Scientist: The target is region 4 of sigma-70 from Paludibacter jiangxiensis: MLQKHPKAMETTKRKSKKKAVIQRNTYTADQRAKARRYYLMGLNLQEISILLDNAPVRTIEKWQIKEQWAALREIEPIKARALSLQAAGKSYTEIAETLSINRTTVWRYLKQAKSTDKM

The starting nanobody, numbered sequentially along its chain, is: EVQLVESGGGLVQPGGSLRLSCAASDYTFSIDLAGWYRQAPGKGREFVAAISSSGRTFYADSVKGRFTISRDNSKNTVYLQMNSLRAEDTAVYYCAADIEGYSEGFYWGQGTQVTVSS

Predicted complex (target, then binder):
């Protein structure tokens, strides 16, 4: 019984020097900001990876942890809901009761949401 | 200014169907990722479905096989086909979208009520 492994060492040529560090600038600030928005829209890290051309999930996880996107996800949806309720004519008090947050927080969220309104 | 307008909500019996639409008010903007979210009274807003600019779709487990998200880029419109509706699908449904070229945040619609009741 003869077992011979082919000598295919030439096909495993060493990767160029740039391969080991090609990821330094792979993800621009704009791409990271897009990933953050996708996360806030409810996508998980694997789904974000797919939309960023299979960016490594661990890289996205590092961004999520460093910038604390989970905490932002809690706050950002509440701001959007507060703005929608205000547009429907609800008072600050009614918004606070609906969202289970205090009125001062509602005021702050509505001010913050309006300050990010198109520039 | 960009506004997202939802339509198609209403009252429907269990097992019924509804089709929601979300249209951008300004056709000069291109929608990137768009999604549907829902909020029942006294509960937090939950993710329902999303669709990328290339048509890739993502669904919450609770709606897989019953809901279908789609988009028509020529109309800047996103759809949610809801089949086999259940009482627990009762909620205000919100559309949200990320707009190409804008980095400050995604946009939300005002919501459309869906009520599933006998």
């Amino acid at each position: 019984m003869l077992q011979k492994h082919p000598k295919a060492m030439e096909t495993t040529k060493r990767k160029s020097k740039k391969k080991a560090v090609i990821q330094r600038n792979t993800y621009t600030a704009d791409q990271r900001a897009k990933a953050r928005r996708y996360y806030l829209m409810g996508l998980n890290l694997q789904e974000i990876s797919i939309l960023l051309d299979n960016a490594p999930v661990r890289t996205i996880e590092k961004w999520q942890i460093k910038e604390q996107w989970a905490a932002l996800r809690e706050i950002e949806p509440i701001k959007a809901r507060a703005l929608s309720l205000q547009a429907a004519g609800k008072s600050y008090t009614e918004i606070a009761e609906t969202l289970s947050i205090n009125r001062t927080t509602v005021w702050r969220y509505l001010k913050q949401a309006k300050s990010t309104d198109k520039m | 200014e960009v506004q997202l307008v939802e339509s198609g909500g209403g009252l429907v019996q269990p097992g019924g169907s509804l089709r929601l639409s979300c249209a951008a008010s300004d056709y000069t903007f291109s929608i990137d990722l768009a999604g549907w979210y829902r909020q029942a009274p006294g509960k937090g807003r939950e993710f329902v479905a999303a669709i990328s600019s290339s048509g890739r779709t993502f669904y919450a487990d609770s709606v897989k096989g019953r809901f279908t998200i789609s988009r028509d880029n020529s109309k800047n419109t996103v759809y949610l086909q809801m089949n086999s509706l259940r009482a627990e699908d009762t909620a205000v449904y919100y559309c949200a979208a990320d707009i190409e070229g804008y980095s400050e945040g995604f946009y939300w619609g005002q919501g459309t009520q869906v009520t599933v009741s006998s």

Colleague: All structures and binding outcomes here are computed predictions, with nothing measured in an assay.

Scientist: In the first trial, is binding preserved with A34V?

Colleague: No, predicted binding is reduced. Alanine and valine at this CDR1 position both only graze target M41. The binder shifts, parting its R45 from target R81 and its S52 from target L51, so the added bulk may disturb how it sits.

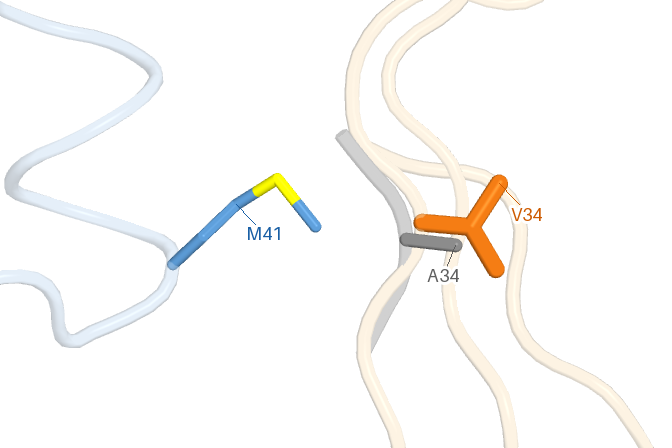
A34V beside target M41, with the old side chain gray, the new one orange and target residues blue. Dashes in these pictures mark polar contacts in a single prediction; the discussion ignores those that don't recur across predictions.

Scientist: Imagine the starting design, still the incumbent, with L33A+S103T. How would its affinity compare?

Colleague: Predicted affinity is far lower, with no reliable binding arrangement. L33 in CDR1 rests against target Y38, M41 and L43, while S103 in CDR3 just brushes target R37. Alanine probably leaves that hydrophobic patch underfilled, though the trial cannot separate the mutations.

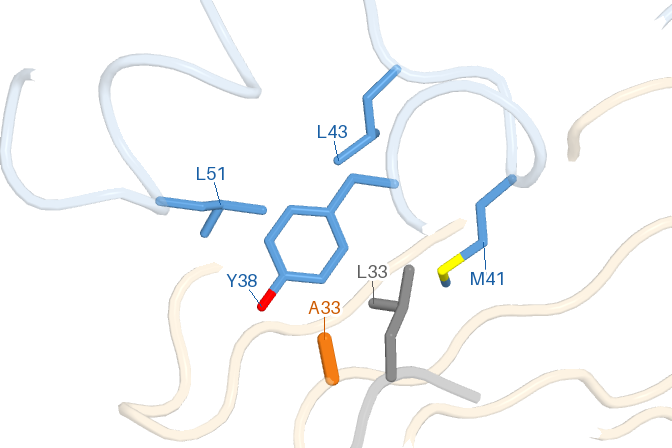
L33A with target Y38, M41, L43 and L51.

Scientist: Can you tell me whether F58H+F106V makes a weaker binder?

Colleague: Yes, a much weaker one in the prediction, which cannot place it with confidence. F58 in CDR2 covers target L43, E47 and L51, and F106 in CDR3 meets target L40 and M41. Histidine is more polar and valine smaller, so either could cost hydrophobic contact.

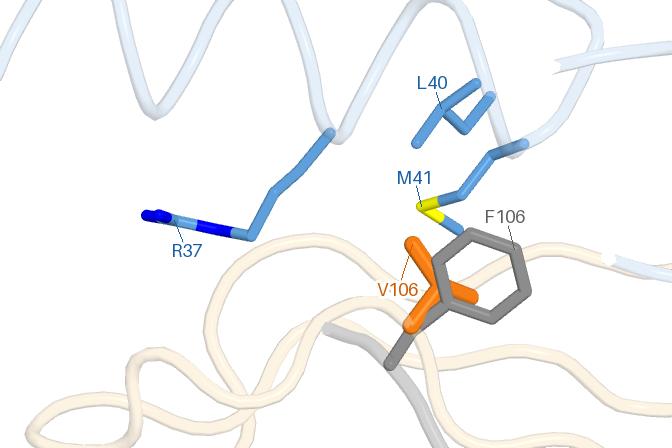
F106V with target R37, L40 and M41.

Scientist: Does F58W bind less well than the incumbent?

Colleague: Yes, it is predicted to bind far less well, without a dependable pose. Tryptophan is still aromatic, but it may be too bulky for the space phenylalanine occupies against target L43, E47 and L51.

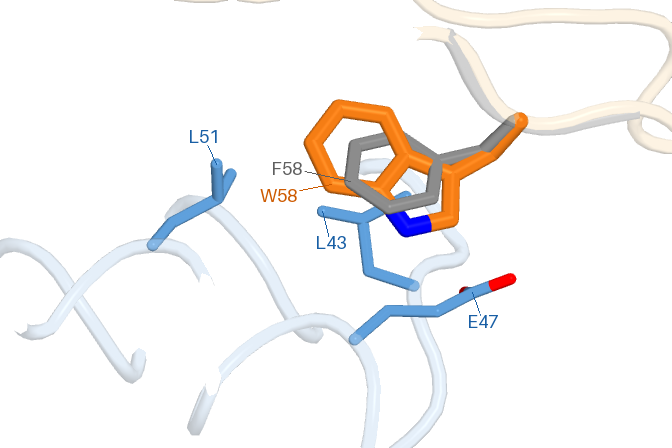
F58W laid onto the earlier design's pose, with target L43, E47 and L51.

Scientist: Should I expect F58I+G105V to leave binding intact, or change it?

Colleague: Expect a change for the worse. I58 keeps target E47 and L51 and picks up I50, but loses L43. In CDR3, G105 lightly touched target R37, whereas valine finds no lasting partner. The binder moves, making new contacts with target L51 and D53, but its D32 lets go of target Y38 and its L33 of target L43. Either mutation could drive that move.

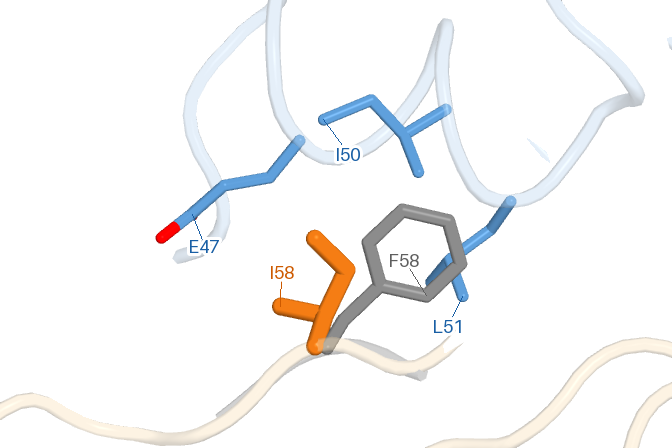
F58I with target E47, I50 and L51, the old binder laid onto the new pose.

Scientist: Does G35Y weaken binding?

Colleague: Yes, greatly, according to the prediction, and no convincing complex forms. G35 in CDR1 lies just within reach of target M41. A tyrosine ring there probably crowds the methionine or the binder's own neighboring side chains.

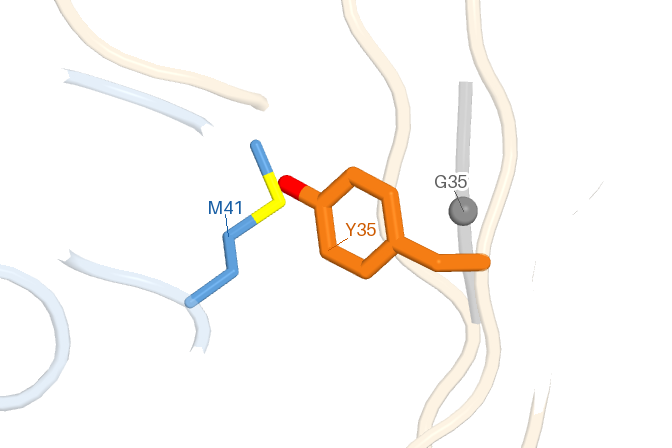
G35Y beside target M41.

Scientist: Is binding preserved with F58D?

Colleague: No, predicted binding falls sharply and the pose becomes uncertain. Aspartate would put a short, negative side chain beside the target's hydrophobic L43 and L51 and acidic E47, likely trading the ring's packing for repulsion.

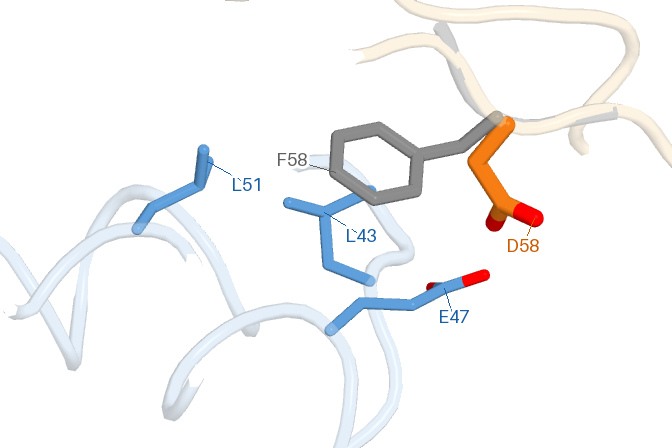
F58D laid onto the earlier design's pose, with target L43, E47 and L51.

Scientist: Suppose the only difference from the incumbent is A96D+D98G. How does affinity compare?

Colleague: Predicted affinity is roughly unchanged, so the incumbent stays. Both positions are in CDR3. Glycine gives up D98's salt bridge with target R37, while D96 presses against target M41, which alanine only skimmed. The binder also shifts, taking its R45 away from the like charge of target R81. Those changes may offset the lost bridge.

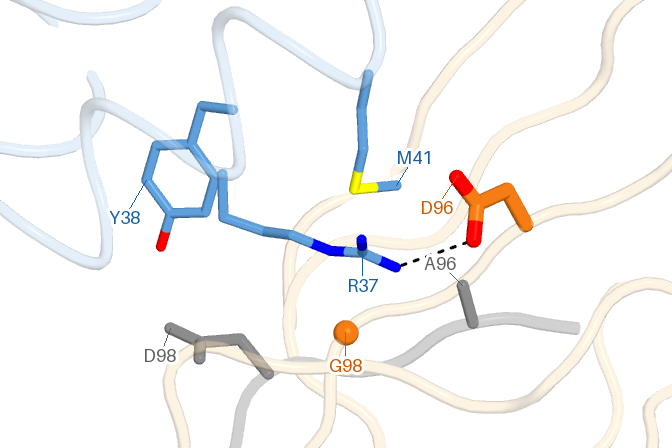
A96D+D98G with target R37, Y38 and M41.

Scientist: I wonder whether F58R makes this a weaker binder.

Colleague: Yes, far weaker in the prediction, with no trustworthy placement. Arginine could in principle pair with target E47, but a flexible, charged side chain seems a poor substitute for a ring lying against target L43 and L51.

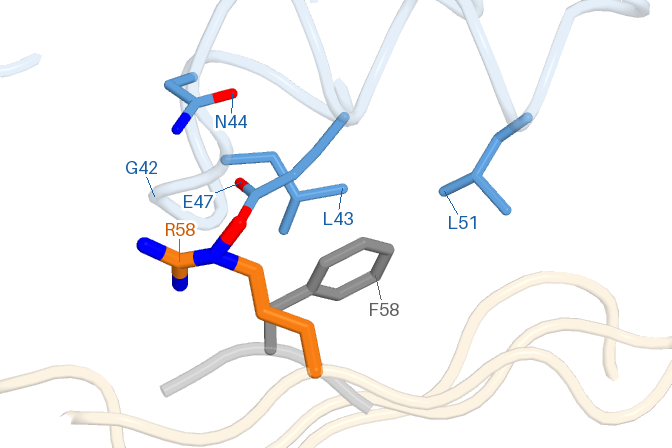
F58R with target G42, L43, N44, E47 and L51.

Scientist: Does L33I bind less well than the incumbent?

Colleague: Yes, it is predicted to bind less well. Isoleucine still meets target Y38, M41 and L43, but the binder shifts, and its D32 loses packing against target Y38 and its R45 against target R81. Branching nearer the backbone may alter the fit even though the size is the same.

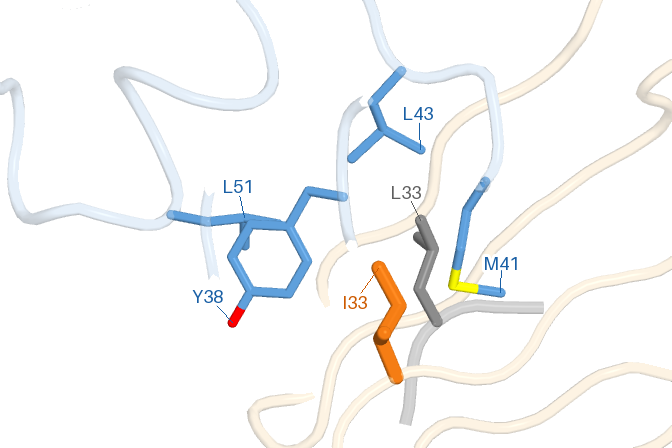
L33I with target Y38, M41, L43 and L51.

Scientist: Would R56Q+F106W leave binding intact, or change it?

Colleague: It changes predicted binding for the better, and this becomes the incumbent. W106 keeps target L40 and M41 and extends to P77. In CDR2, R56 leaned on target I50, and glutamine leans on L51 instead. Framework Y94 now meets target R81, while binder R45 leaves that like charge. The larger ring plausibly buries more surface, but neither mutation can be credited alone.

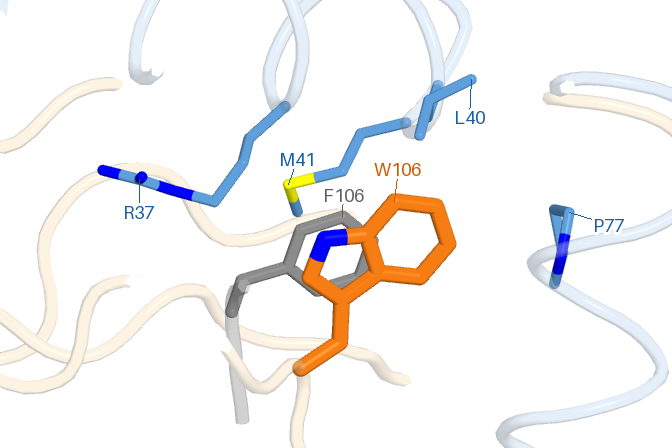
F106W with target R37, L40, M41 and P77.

Scientist: Does D32G+D98G weaken the new incumbent?

Colleague: Yes, severely, in a prediction that settles on no credible pose. D32 in CDR1 packed against and hydrogen-bonded to target Y38, and D98 formed a salt bridge with target R37. Glycines supply neither interaction and may loosen the loops. D98G was tolerated earlier, but with A96D present and D32 intact.

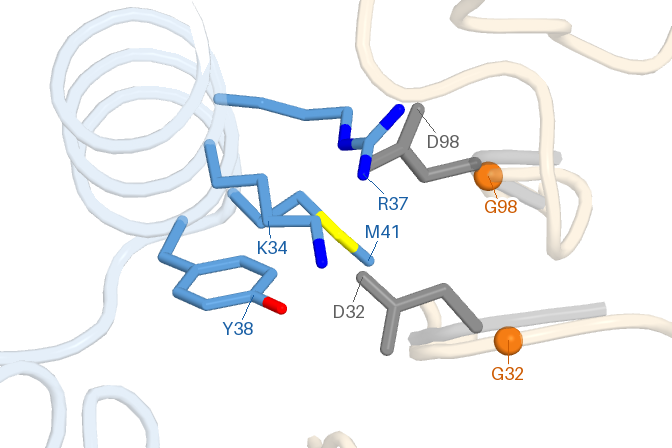
D32G+D98G with target K34, R37, Y38 and M41.

Scientist: Is binding preserved with D32K+D98T?

Colleague: No, predicted binding is greatly reduced, and the arrangement is unreliable. The aspartates that engaged target Y38 and R37 are both gone, and lysine brings positive charge near target K34 and R37. This basic patch may need some acidic character opposite it.

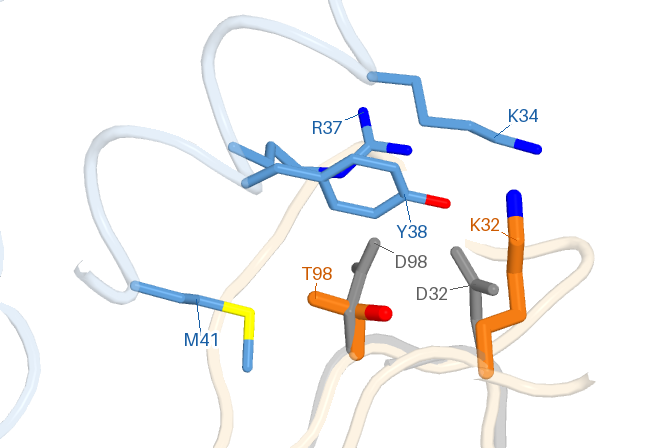
D32K+D98T laid onto the earlier design's pose, with target K34, R37, Y38 and M41.

Scientist: Picture the incumbent with only S103P added. How would its affinity compare?

Colleague: Predicted affinity is higher, making this the incumbent, with R56Q+F106W retained. The contacts don't explain it: S103's backbone hydrogen-bonded to target R37, and proline has no consistent target partner. It might stiffen CDR3 in a useful shape.

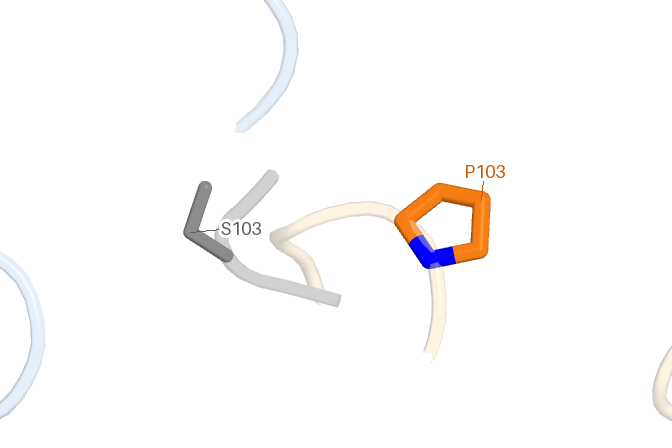
S103P, with the old binder laid onto the new pose and no target residue close enough to draw.

Scientist: Could you tell me whether D32N makes a weaker binder?

Colleague: Not weaker, just about equivalent in the prediction, so D32 stays. Aspartate here forms a salt bridge with target K34 as well as its hydrogen bond to Y38, while neutral asparagine only brushes them. Contacts rearrange elsewhere, with binder D98 reaching target Y38 and binder R45 hydrogen-bonding to the backbone of target R73, which may compensate.

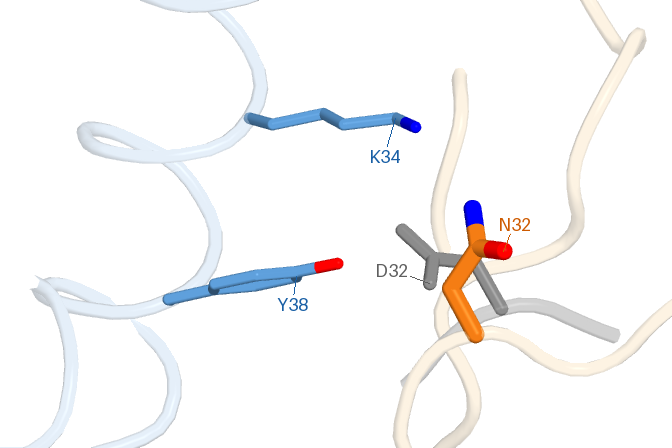
D32N with target K34 and Y38.

Scientist: Does E104R+Y107T bind less well than the incumbent?

Colleague: No, it is predicted to bind better, and both CDR3 mutations carry forward. E104 paired with target R37 but sat near the like charge of target D30. Arginine instead lies against target L83 and forms a salt bridge with D117. T107 hydrogen-bonds to target S84, which tyrosine hardly reached. Binder Q39 and Y94 lose hydrogen bonds to target R81, while the backbone of binder Q110 gains one. Either mutation, or both, could account for the improvement.

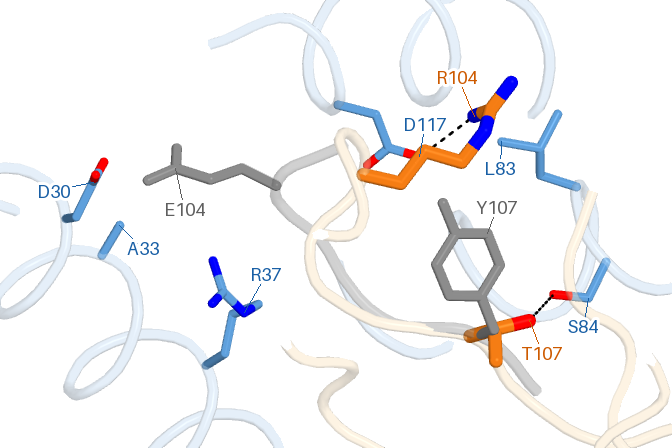
E104R+Y107T with target D30, A33, R37, L83, S84 and D117.

Scientist: Should I expect L33I+F58Y to leave binding intact, or change it?

Colleague: Expect it to be much worse, with no secure pose. L33 and F58 both rest on target L43, so reshaping one and adding a hydroxyl to the other may disrupt a shared patch. This trial cannot tell us what tyrosine would do alone.

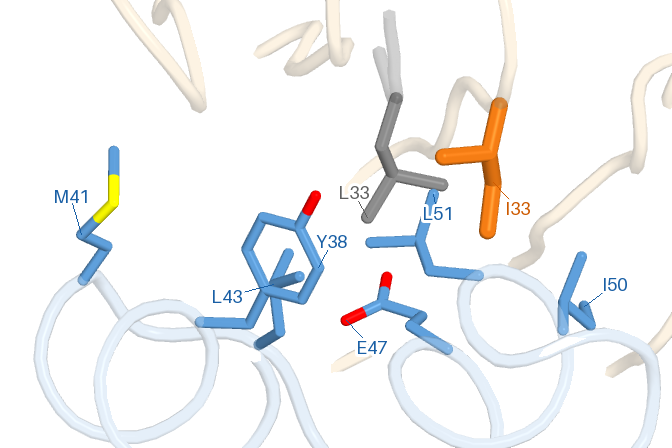
L33I with target Y38, M41, L43, E47, I50 and L51.

Scientist: Does L33I by itself weaken this incumbent?

Colleague: Yes, predicted binding is far weaker, a larger drop than in the starting design. Isoleucine keeps target Y38 and M41 but loses L43. Binder F47 also leaves target G42, and binder S52 leaves target L51. Binder Q39 and Y94 regain hydrogen bonds to target R81, evidently not enough to compensate. Leucine's shape again seems to matter.

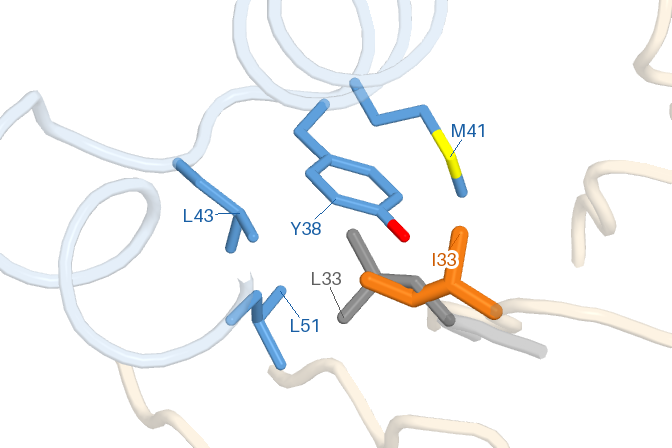
L33I with target Y38, M41, L43 and L51.

Scientist: Is binding preserved with D32E+P103G?

Colleague: No, predicted binding drops steeply. The longer glutamate keeps the salt bridge with target K34 but loses the hydrogen bond and packing with Y38. P103 only grazed target D117, and glycine makes no stable contact. Binder W106 also loses target E76, and binder S52 loses target L51. Since D32N was tolerated with little Y38 contact, a more flexible CDR3 may contribute, but the mutations are not separated.

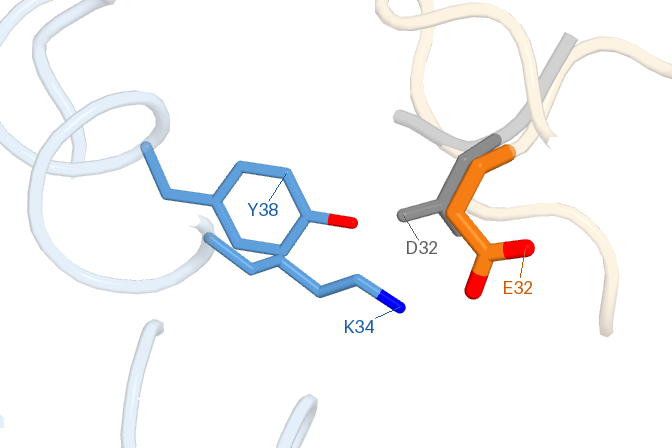
D32E with target K34 and Y38.

Scientist: Which design is best overall?

Colleague: The one carrying R56Q+S103P+E104R+F106W+Y107T, predicted to bind far better than the start and with a confidently modelled interface: EVQLVESGGGLVQPGGSLRLSCAASDYTFSIDLAGWYRQAPGKGREFVAAISSSGQTFYADSVKGRFTISRDNSKNTVYLQMNSLRAEDTAVYYCAADIEGYPRGWTWGQGTQVTVSS

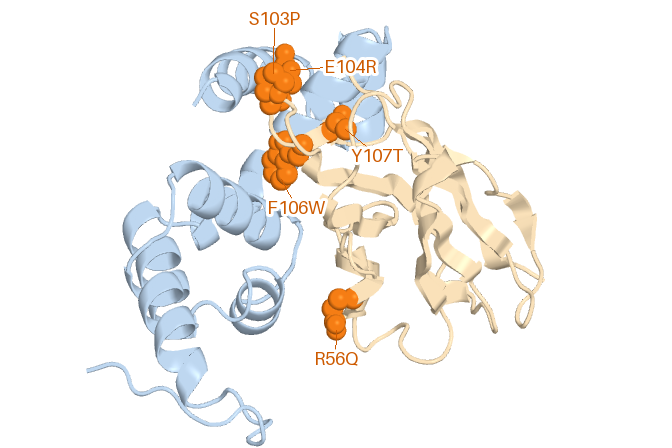
The final complex, with the target pale blue, the binder pale orange and side chains that differ from the start as orange spheres.

Scientist: What does this target want from a binder?

Colleague: The predictions favor closely fitted hydrophobic side chains over target Y38, M41, L43 and L51, with leucine at binder position 33 and phenylalanine at 58. Framework Y37 and F47 support that patch, with Y37 hydrogen-bonding to the backbone of target M41. Binder W106 and W108 extend the aromatic contact toward target P77 and A80.

Around that core, the favored design sets D32 and D98 opposite target K34 and R37, R104 opposite target D117, and T107 within hydrogen-bonding reach of target S84. W106, R104 and T107 each arrived in a paired mutation, so their individual worth is uncertain. Proline at 103 helps on its own, perhaps through loop shape.

The predictions argue against isoleucine at binder position 33, added bulk at 34 or 35, and a charged residue or larger ring at 58. They also disfavor removing the acids at 32 and 98 together, although each could be replaced in some setting.